# Minibinder edits against a nuclear transport factor 2 family protein

The binder covers one face of the target's N-terminal helix and a neighbouring stretch of strand, where hydrophobic side chains lie among polar groups and exposed backbone. The target is a nuclear transport factor 2 family protein from Bacteroidota, and the 92-residue minibinder meets it mainly through three strands.

Target sequence: MSNTKTNEILTHHLTAFGNNDLDEIMKDYTEESEVLTIDGAIKGLVLIRNFFAEMFATIPTGSEFEMKQLTIAGNVAHIIWASKSKIAEIPMGSDTFLFEDDKIKTHTVVAYISYK

Starting binder: SIYVKVYSILVFYSGGKLTSFFVFVVIYDKDGNEIGEKQVLSKDADYEDDEDYVEIEIEVEDDYGNEVTVYIKVDKKTKEVEIEVEIEEADN

The predicted pose of the binder on its target:
């Protein structure tokens, strides 16, 4: 997968996240997709949608955001970021995305979340 | 002639102030082959940020050693993007 294709999907994903758009962000996933979290793996559209619903509650639209690292390497993208919201301060978060067939196949995520 | 495509310009804010941006550019030869690319995060970029505009300068070396400079001007209100490209031949 080309860097340009990976960039297109990542850009869509980050835009949908910033808009807290559940329907749009879920277009990046399939029933075979997995999100690997600090609490273990979740798989499939139902559980991944629930994951993003909780993330959007924690980081609503209008929250502060800083991208500390963004790297596109073939079918892999990596970000390091920070955020501050009314709900929480997140001094560091990191996501890695493995793309397959123009979708997110595997998504790792860790964030240091300090709730207010 | 070679041409440049800016694939993404992502801009991030905190309280109306720019915190970071990411730009991805690709250089193509006349036949549509990729001959250069660069991924640039704001911490590694030359840019000017004022109330109305972000002006970004990106230098990319193509596969033939020529230096390509891409100037990007982003209007913060309209989100319009102006792009200018300069090419400097390697080794004179």
């Amino acid at each position: 997968m080309s860097n340009t294709k990976t960039n297109e999907i990542l850009t869509h994903h980050l835009t949908a996240f910033g808009n807290n758009d559940l329907d749009e962000i879920m277009k990046d996933y399939t029933e075979e997709s997995e999100v690997l979290t600090i609490d273990g793996a979740i798989k499939g559209l139902v559980l991944i949608r629930n994951f993003f619903a909780e993330m959007f509650a924690t980081i609503p639209t209008g929250s502060e955001f800083e991208m500390k690292q963004l790297t596109i390497a073939g079918n892999v993208a990596h970000i390091i970021w920070a955020s501050k919201s009314k709900i929480a301060e997140i001094p560091m978060g990191s996501d890695t995305f493995l793309f397959e067939d123009d979708k997110i196949k595997t998504h790792t995520v860790v964030a240091y979340i300090s709730y207010k | 002639s070679i041409y440049v495509k800016v694939y993404s310009i992502l801009v991030f804010y905190s309280g109306g102030k720019l915190t970071s941006f990411f730009v991805f550019v690709v250089i193509y030869d006349k036949d549509g082959n990729e001959i250069g690319e660069k991924q640039v995060l704001s911490k590694d970029a030359d840019y000017e940020d004022d109330e109305d505009y972000v002006e970004i300068e990106i230098e990319v070396e193509d596969d033939y050693g020529n230096e390509v400079t891409v100037y990007i001007k982003v209007d913060k209100k309209t989100k319009e993007v102006e792009i200018e490209v300069e090419i400097e031949e390697a080794d004179n």

All structures and binding effects described here are computed, not measured. Each mutant is compared with the parent sequence, the best design up to that point, and its edit is dropped unless stated otherwise.

1. With p.Phe22Val, the binder is predicted to hold the target far less firmly. Phe22, on binder strand 2, rests against target Leu70 and Ile72, whereas the mutant cannot be placed reliably. Valine is also hydrophobic but is probably too short to reach this patch.

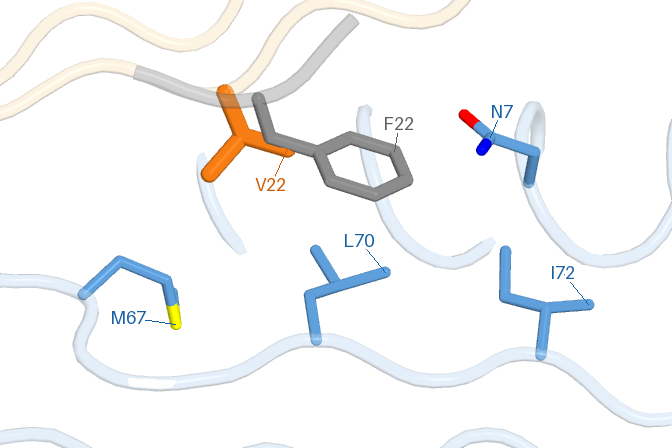
Close-up of p.Phe22Val, with the old side chain in gray, the new one in orange, and target Asn7, Met67, Leu70 and Ile72 in blue. The close-ups each come from a single predicted structure, whose polar contacts are dashed; the text goes by what most predictions agree on, which may be fewer bonds.

2. In the computational screen, p.Gln39Asn is predicted to weaken binding. Gln39, on binder strand 3, lies against target Ile72 and hydrogen-bonds to its backbone. The shorter asparagine bonds to target Asn7 instead, and binder Tyr13 loses its backbone bond to target Phe65, suggesting that the amide's reach matters.

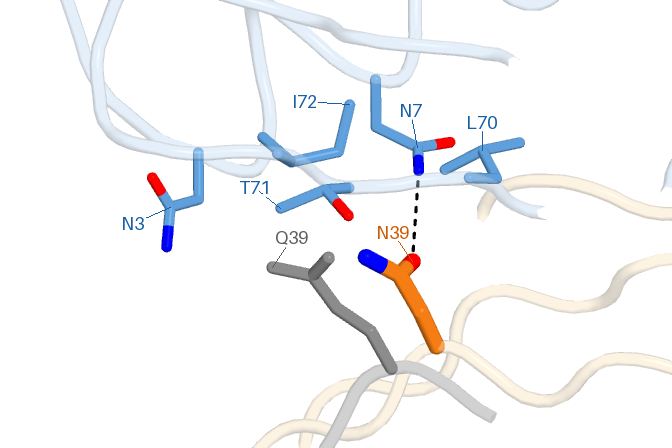
The p.Gln39Asn edit with target Asn3, Asn7, Leu70, Thr71 and Ile72.

3. Per the model, p.Leu10Lys lowers affinity sharply. Leu10, on binder strand 1, only grazes target Thr11, Leu14 and Leu70, yet the mutant has no dependable binding arrangement. A charge may be costly beside these largely nonpolar groups.

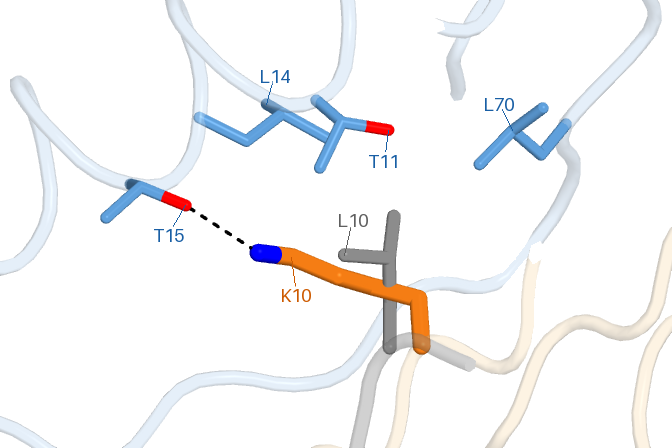
The p.Leu10Lys edit with target Thr11, Leu14, Thr15 and Leu70.

4. The p.Phe24Asn mutant's predicted engagement with the target fades markedly. Phe24, on binder strand 2, covers Asn3, Thr4 and Asn7 of the target helix; with asparagine, the modelled complex is uncertain. Even these polar residues seem to favor a broad ring to lean on.

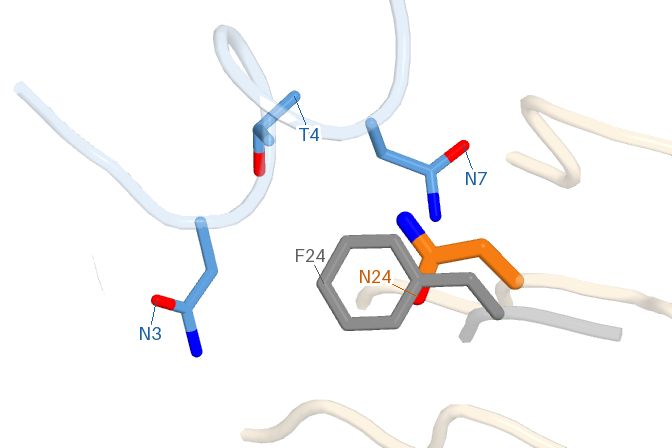
Target Asn3, Thr4 and Asn7 around p.Phe24Asn.

5. The binder carrying p.Ser8Gly falls far short of the parent sequence in predicted binding. Ser8, on binder strand 1, hydrogen-bonds to target Asn7, and glycine does so through its backbone. Further along, however, the strand loses its bonds to target Glu64 and Phe65, perhaps because glycine loosens it.

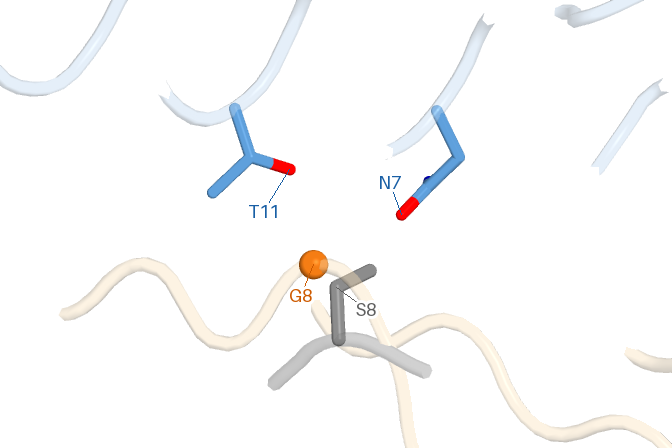
Close-up of p.Ser8Gly with target Asn7 and Thr11.

6. With p.Leu41Gly introduced, computed affinity falls steeply. Leu41, on binder strand 3, sits against target Met67, Lys68 and Gln69. Glycine has no side chain to fill that space and makes no lasting contact, and the backbone bond from binder Tyr13 to target Phe65 also disappears.

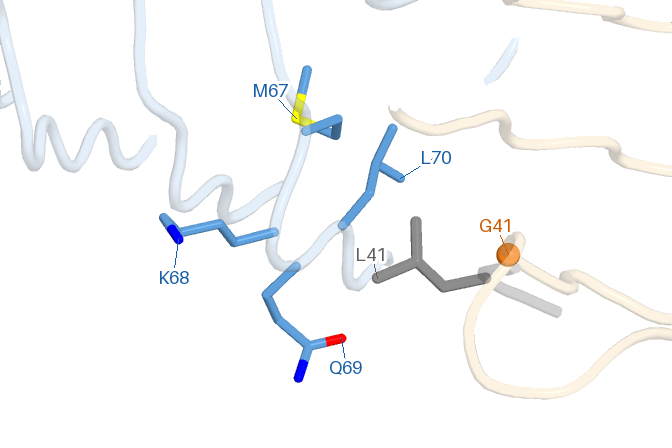
The p.Leu41Gly edit beside target Met67, Lys68, Gln69 and Leu70.

7. With p.Ser20Trp, the binder is expected to hold the target less firmly. Ser20, on binder strand 2, touches target Met67 and hydrogen-bonds to its backbone. Tryptophan gives up the bond and spreads over target Leu14, Phe65, Met67 and Leu70. Binder Phe12 loses its own contacts with Phe65 and Met67, so the new ring probably crowds out a useful neighbour.

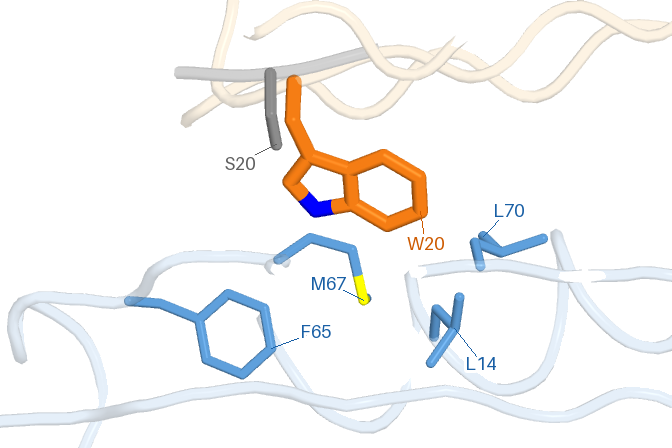
The p.Ser20Trp edit with target Leu14, Phe65, Met67 and Leu70, the old binder laid onto the new pose.

8. The p.Tyr28Phe edit is predicted to weaken binding. Tyr28, on binder strand 2, just brushes target Thr4, and phenylalanine keeps no consistent contact. Only a hydroxyl is removed, and so faint a contact does not readily explain the loss.

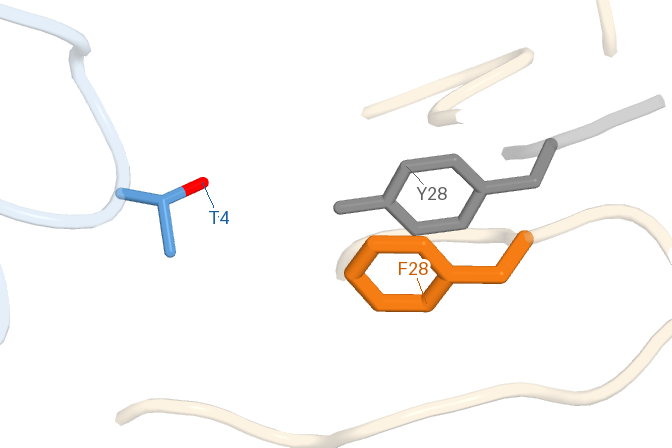
Close-up of p.Tyr28Phe with target Thr4.

9. Per the model, p.Tyr13Asn greatly lowers affinity. Tyr13, on binder strand 1, pairs backbone to backbone with target Phe65, while the mutant finds no reliable placement. Asparagine has the same backbone groups, so its weaker preference for strands may be responsible.

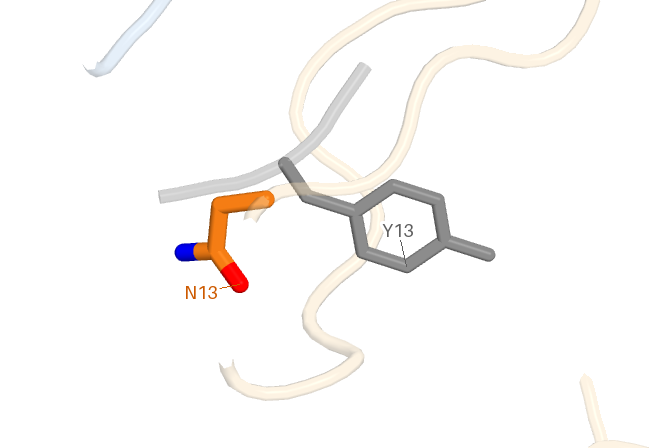
The p.Tyr13Asn mutant laid onto the earlier design's pose, with no target residue near enough to draw.

10. The p.Leu41Glu mutant's modelled engagement fades. Glutamate keeps none of leucine's contacts with target Met67, Lys68 and Gln69, and binder Gln39 moves its hydrogen bond from the backbone of target Ile72 to that of Leu70. Together with the glycine mutant, this suggests a need for nonpolar bulk, despite the nearby target lysine.

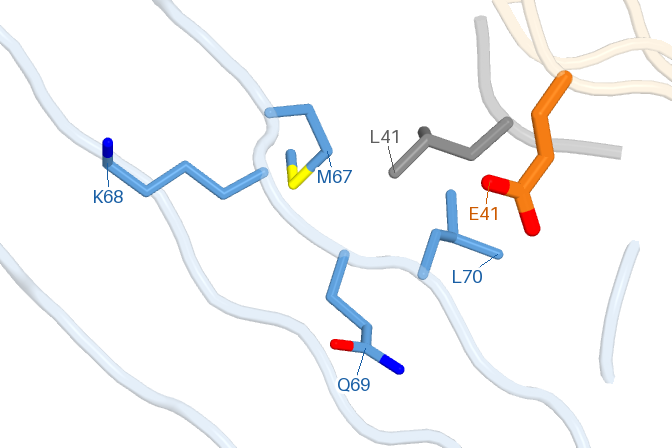
Target Met67, Lys68, Gln69 and Leu70 around p.Leu41Glu.

11. The binder carrying p.Glu37Trp is predicted to underperform the parent sequence by a wide margin. Glu37, on binder strand 3, hydrogen-bonds to target Asn3, which tryptophan merely skims. Other binder residues lose packing against target Met67, Lys68 and Ile72, and new bonds to target Thr4 and Thr11 apparently fail to compensate.

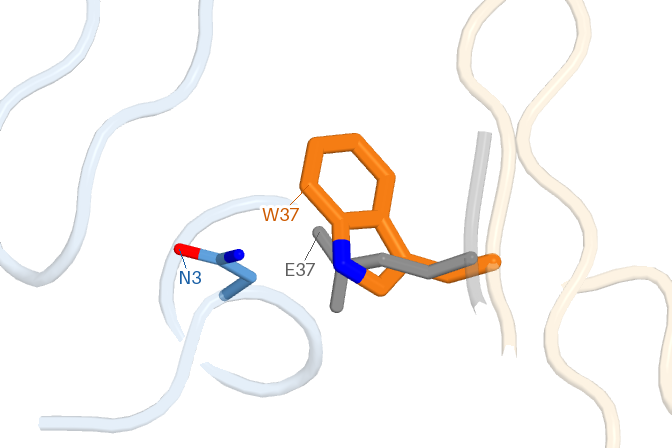
The p.Glu37Trp edit beside target Asn3.

12. With p.Thr19Asn introduced, predicted affinity falls. Thr19, on binder strand 2, hydrogen-bonds to the backbone of target Phe65 and leans on target Glu66. Asparagine keeps only the latter contact, probably because its amide cannot sit where the hydroxyl does.

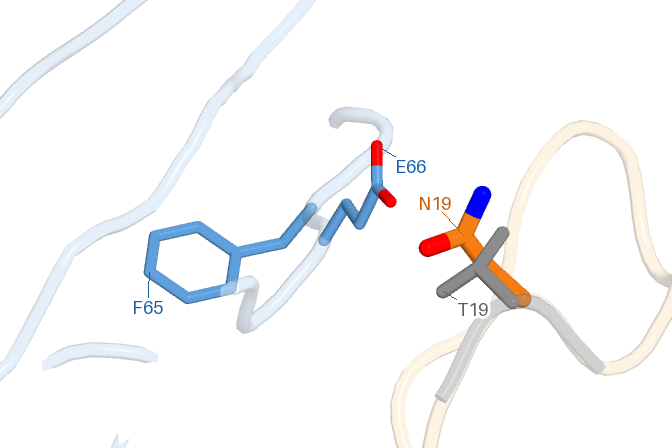
Close-up of p.Thr19Asn with target Phe65 and Glu66.

13. With p.Phe22Leu, the modelled binder holds the target much less firmly. As with valine, no trustworthy arrangement replaces the ring's contact with target Leu70 and Ile72. Since a longer aliphatic side chain does not suffice either, phenylalanine's size or flat shape seems important.

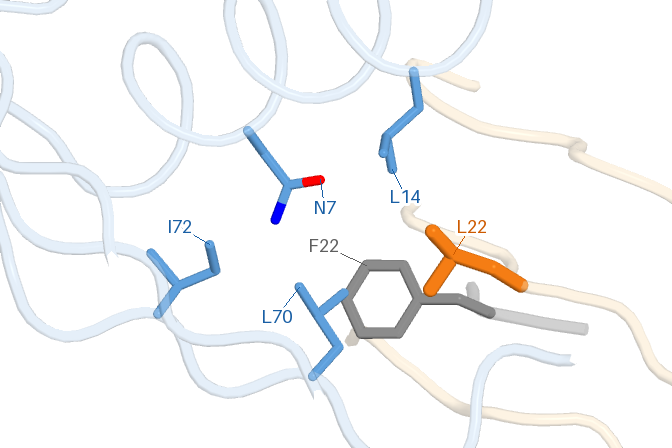
The p.Phe22Leu edit with target Asn7, Leu14, Leu70 and Ile72.

14. In the computational screen, p.Phe12Trp is predicted to strengthen binding. At this position on binder strand 1, both rings rest against target Phe65 and Met67. The partners are unchanged, but the larger indole may cover them more fully. This mutant becomes the parent sequence.

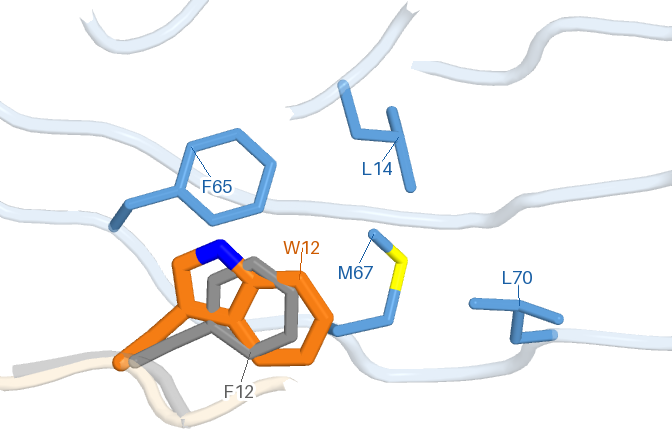
Target Leu14, Phe65, Met67 and Leu70 around p.Phe12Trp.

15. Per the model, p.Thr19Asp lowers affinity severely. Like asparagine, aspartate loses threonine's bond to the backbone of target Phe65 while still touching target Glu66. It also puts a negative charge beside that glutamate, which probably adds repulsion.

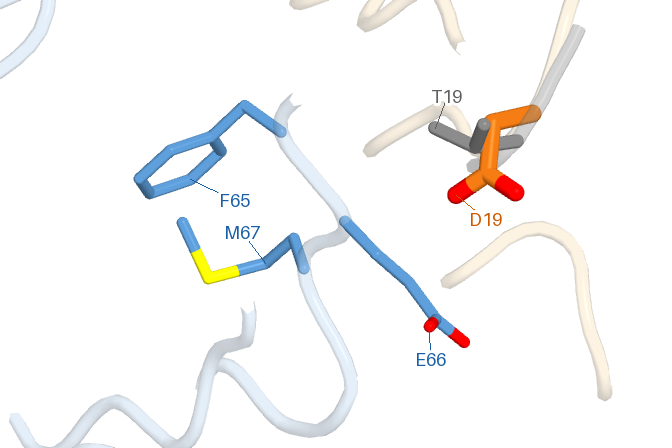
The p.Thr19Asp edit with target Phe65, Glu66 and Met67.

16. The p.Phe24His mutant's computed engagement fades sharply. Histidine touches and hydrogen-bonds to target Asn7 but no longer covers target Asn3 and Thr4. Binder Glu37 loses its bond to target Asn3, and binder Phe22 and Gln39 lose contacts with target Ile72. Again, a smaller polar group appears a poor substitute for phenylalanine.

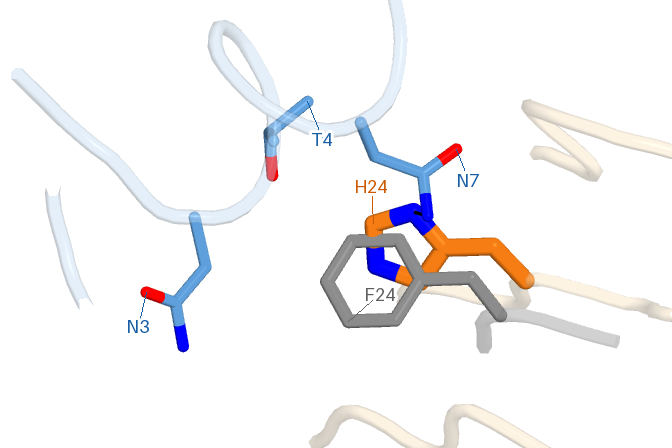
Close-up of p.Phe24His with target Asn3, Thr4 and Asn7.

17. With p.Tyr7Glu introduced, predicted affinity rises. Either side chain, on binder strand 1, lies against target Thr4. The gains appear elsewhere: binder Ser8 and Leu10 settle against target Thr11, and Glu34, in a binder loop, hydrogen-bonds to target Thr4. Replacing the ring may let the binder sit closer to the helix. The edit joins p.Phe12Trp in the parent sequence.

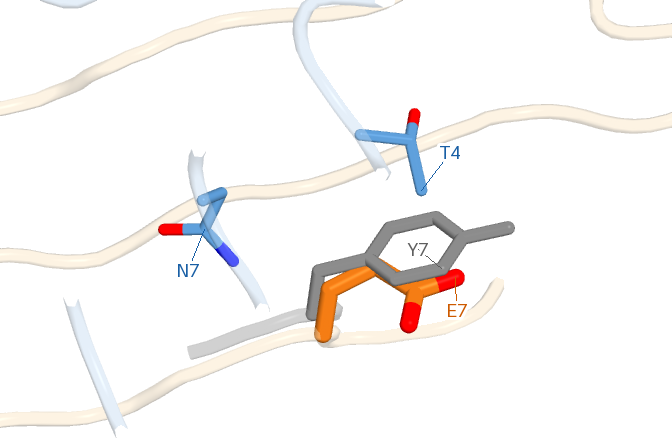
The p.Tyr7Glu edit beside target Thr4 and Asn7.

18. The binder carrying p.Ser14Pro trails the parent sequence by far in predicted binding. Ser14, on binder strand 1, touches and hydrogen-bonds to target Glu64, whereas proline only touches it. Neighbouring binder Tyr13 loses its backbone bond to target Phe65, suggesting that proline's rigid ring distorts the strand pairing.

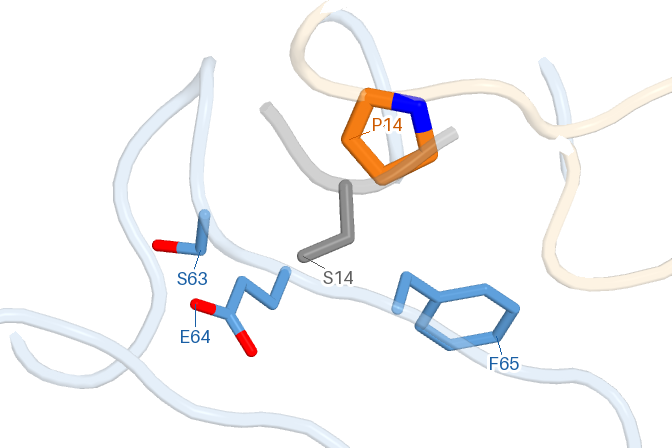
The p.Ser14Pro edit with target Ser63, Glu64 and Phe65, the old binder laid onto the new pose.

19. With p.Glu7Arg, the binder is predicted to hold the target less firmly. Arginine meets target Thr4 just as glutamate does, so the contacts leave the result unexplained. Its greater length or opposite charge may suit the site less well.

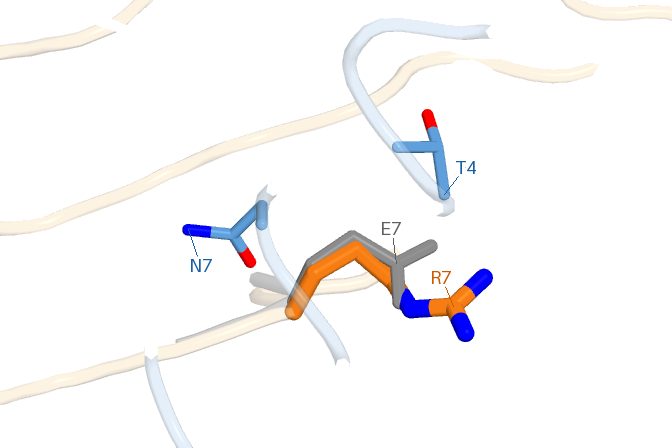
Close-up of p.Glu7Arg with target Thr4 and Asn7.

The best design overall is p.Tyr7Glu + p.Phe12Trp, with a confidently modelled interface and far better predicted binding than the starting binder.

Final binder: SIYVKVESILVWYSGGKLTSFFVFVVIYDKDGNEIGEKQVLSKDADYEDDEDYVEIEIEVEDDYGNEVTVYIKVDKKTKEVEIEVEIEEADN

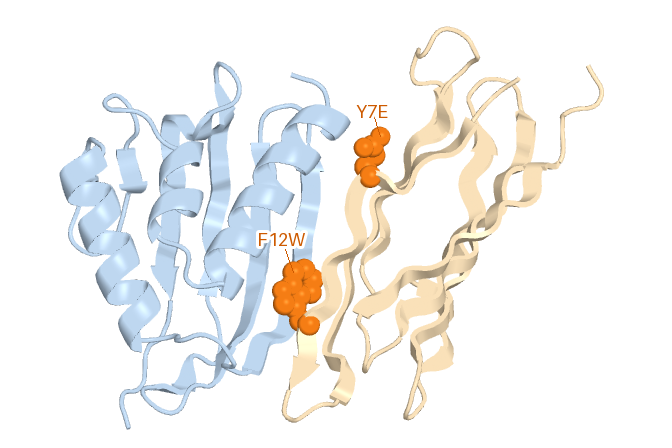
The whole final complex, with the target in pale blue, the binder in pale orange, and the side chains from p.Tyr7Glu + p.Phe12Trp as orange spheres.

Against this target, the predictions favor a binder built around well-fitted hydrophobic side chains. Binder position 12 prefers tryptophan over target Phe65 and Met67, position 22 phenylalanine over target Leu70 and Ile72, and position 24 phenylalanine against the helix. Leucine suits binder positions 10 and 41, and glutamate does better than tyrosine or arginine at 7.

Around these, the predictions favor polar groups of suitable reach. Binder Thr19, Ser20 and Gln39 bond to the target backbone, binder Ser8, Ser14 and Glu37 bond to target Asn7, Glu64 and Asn3 respectively, and binder Tyr13 pairs with the target strand. Tyrosine is also preferred to phenylalanine at binder position 28. The edits to avoid in the binder are smaller side chains at 22 or 24, charges like those tried at 10, 19 and 41, bulky rings at 20 or 37, and glycine, proline or asparagine at the strand positions where they were tried.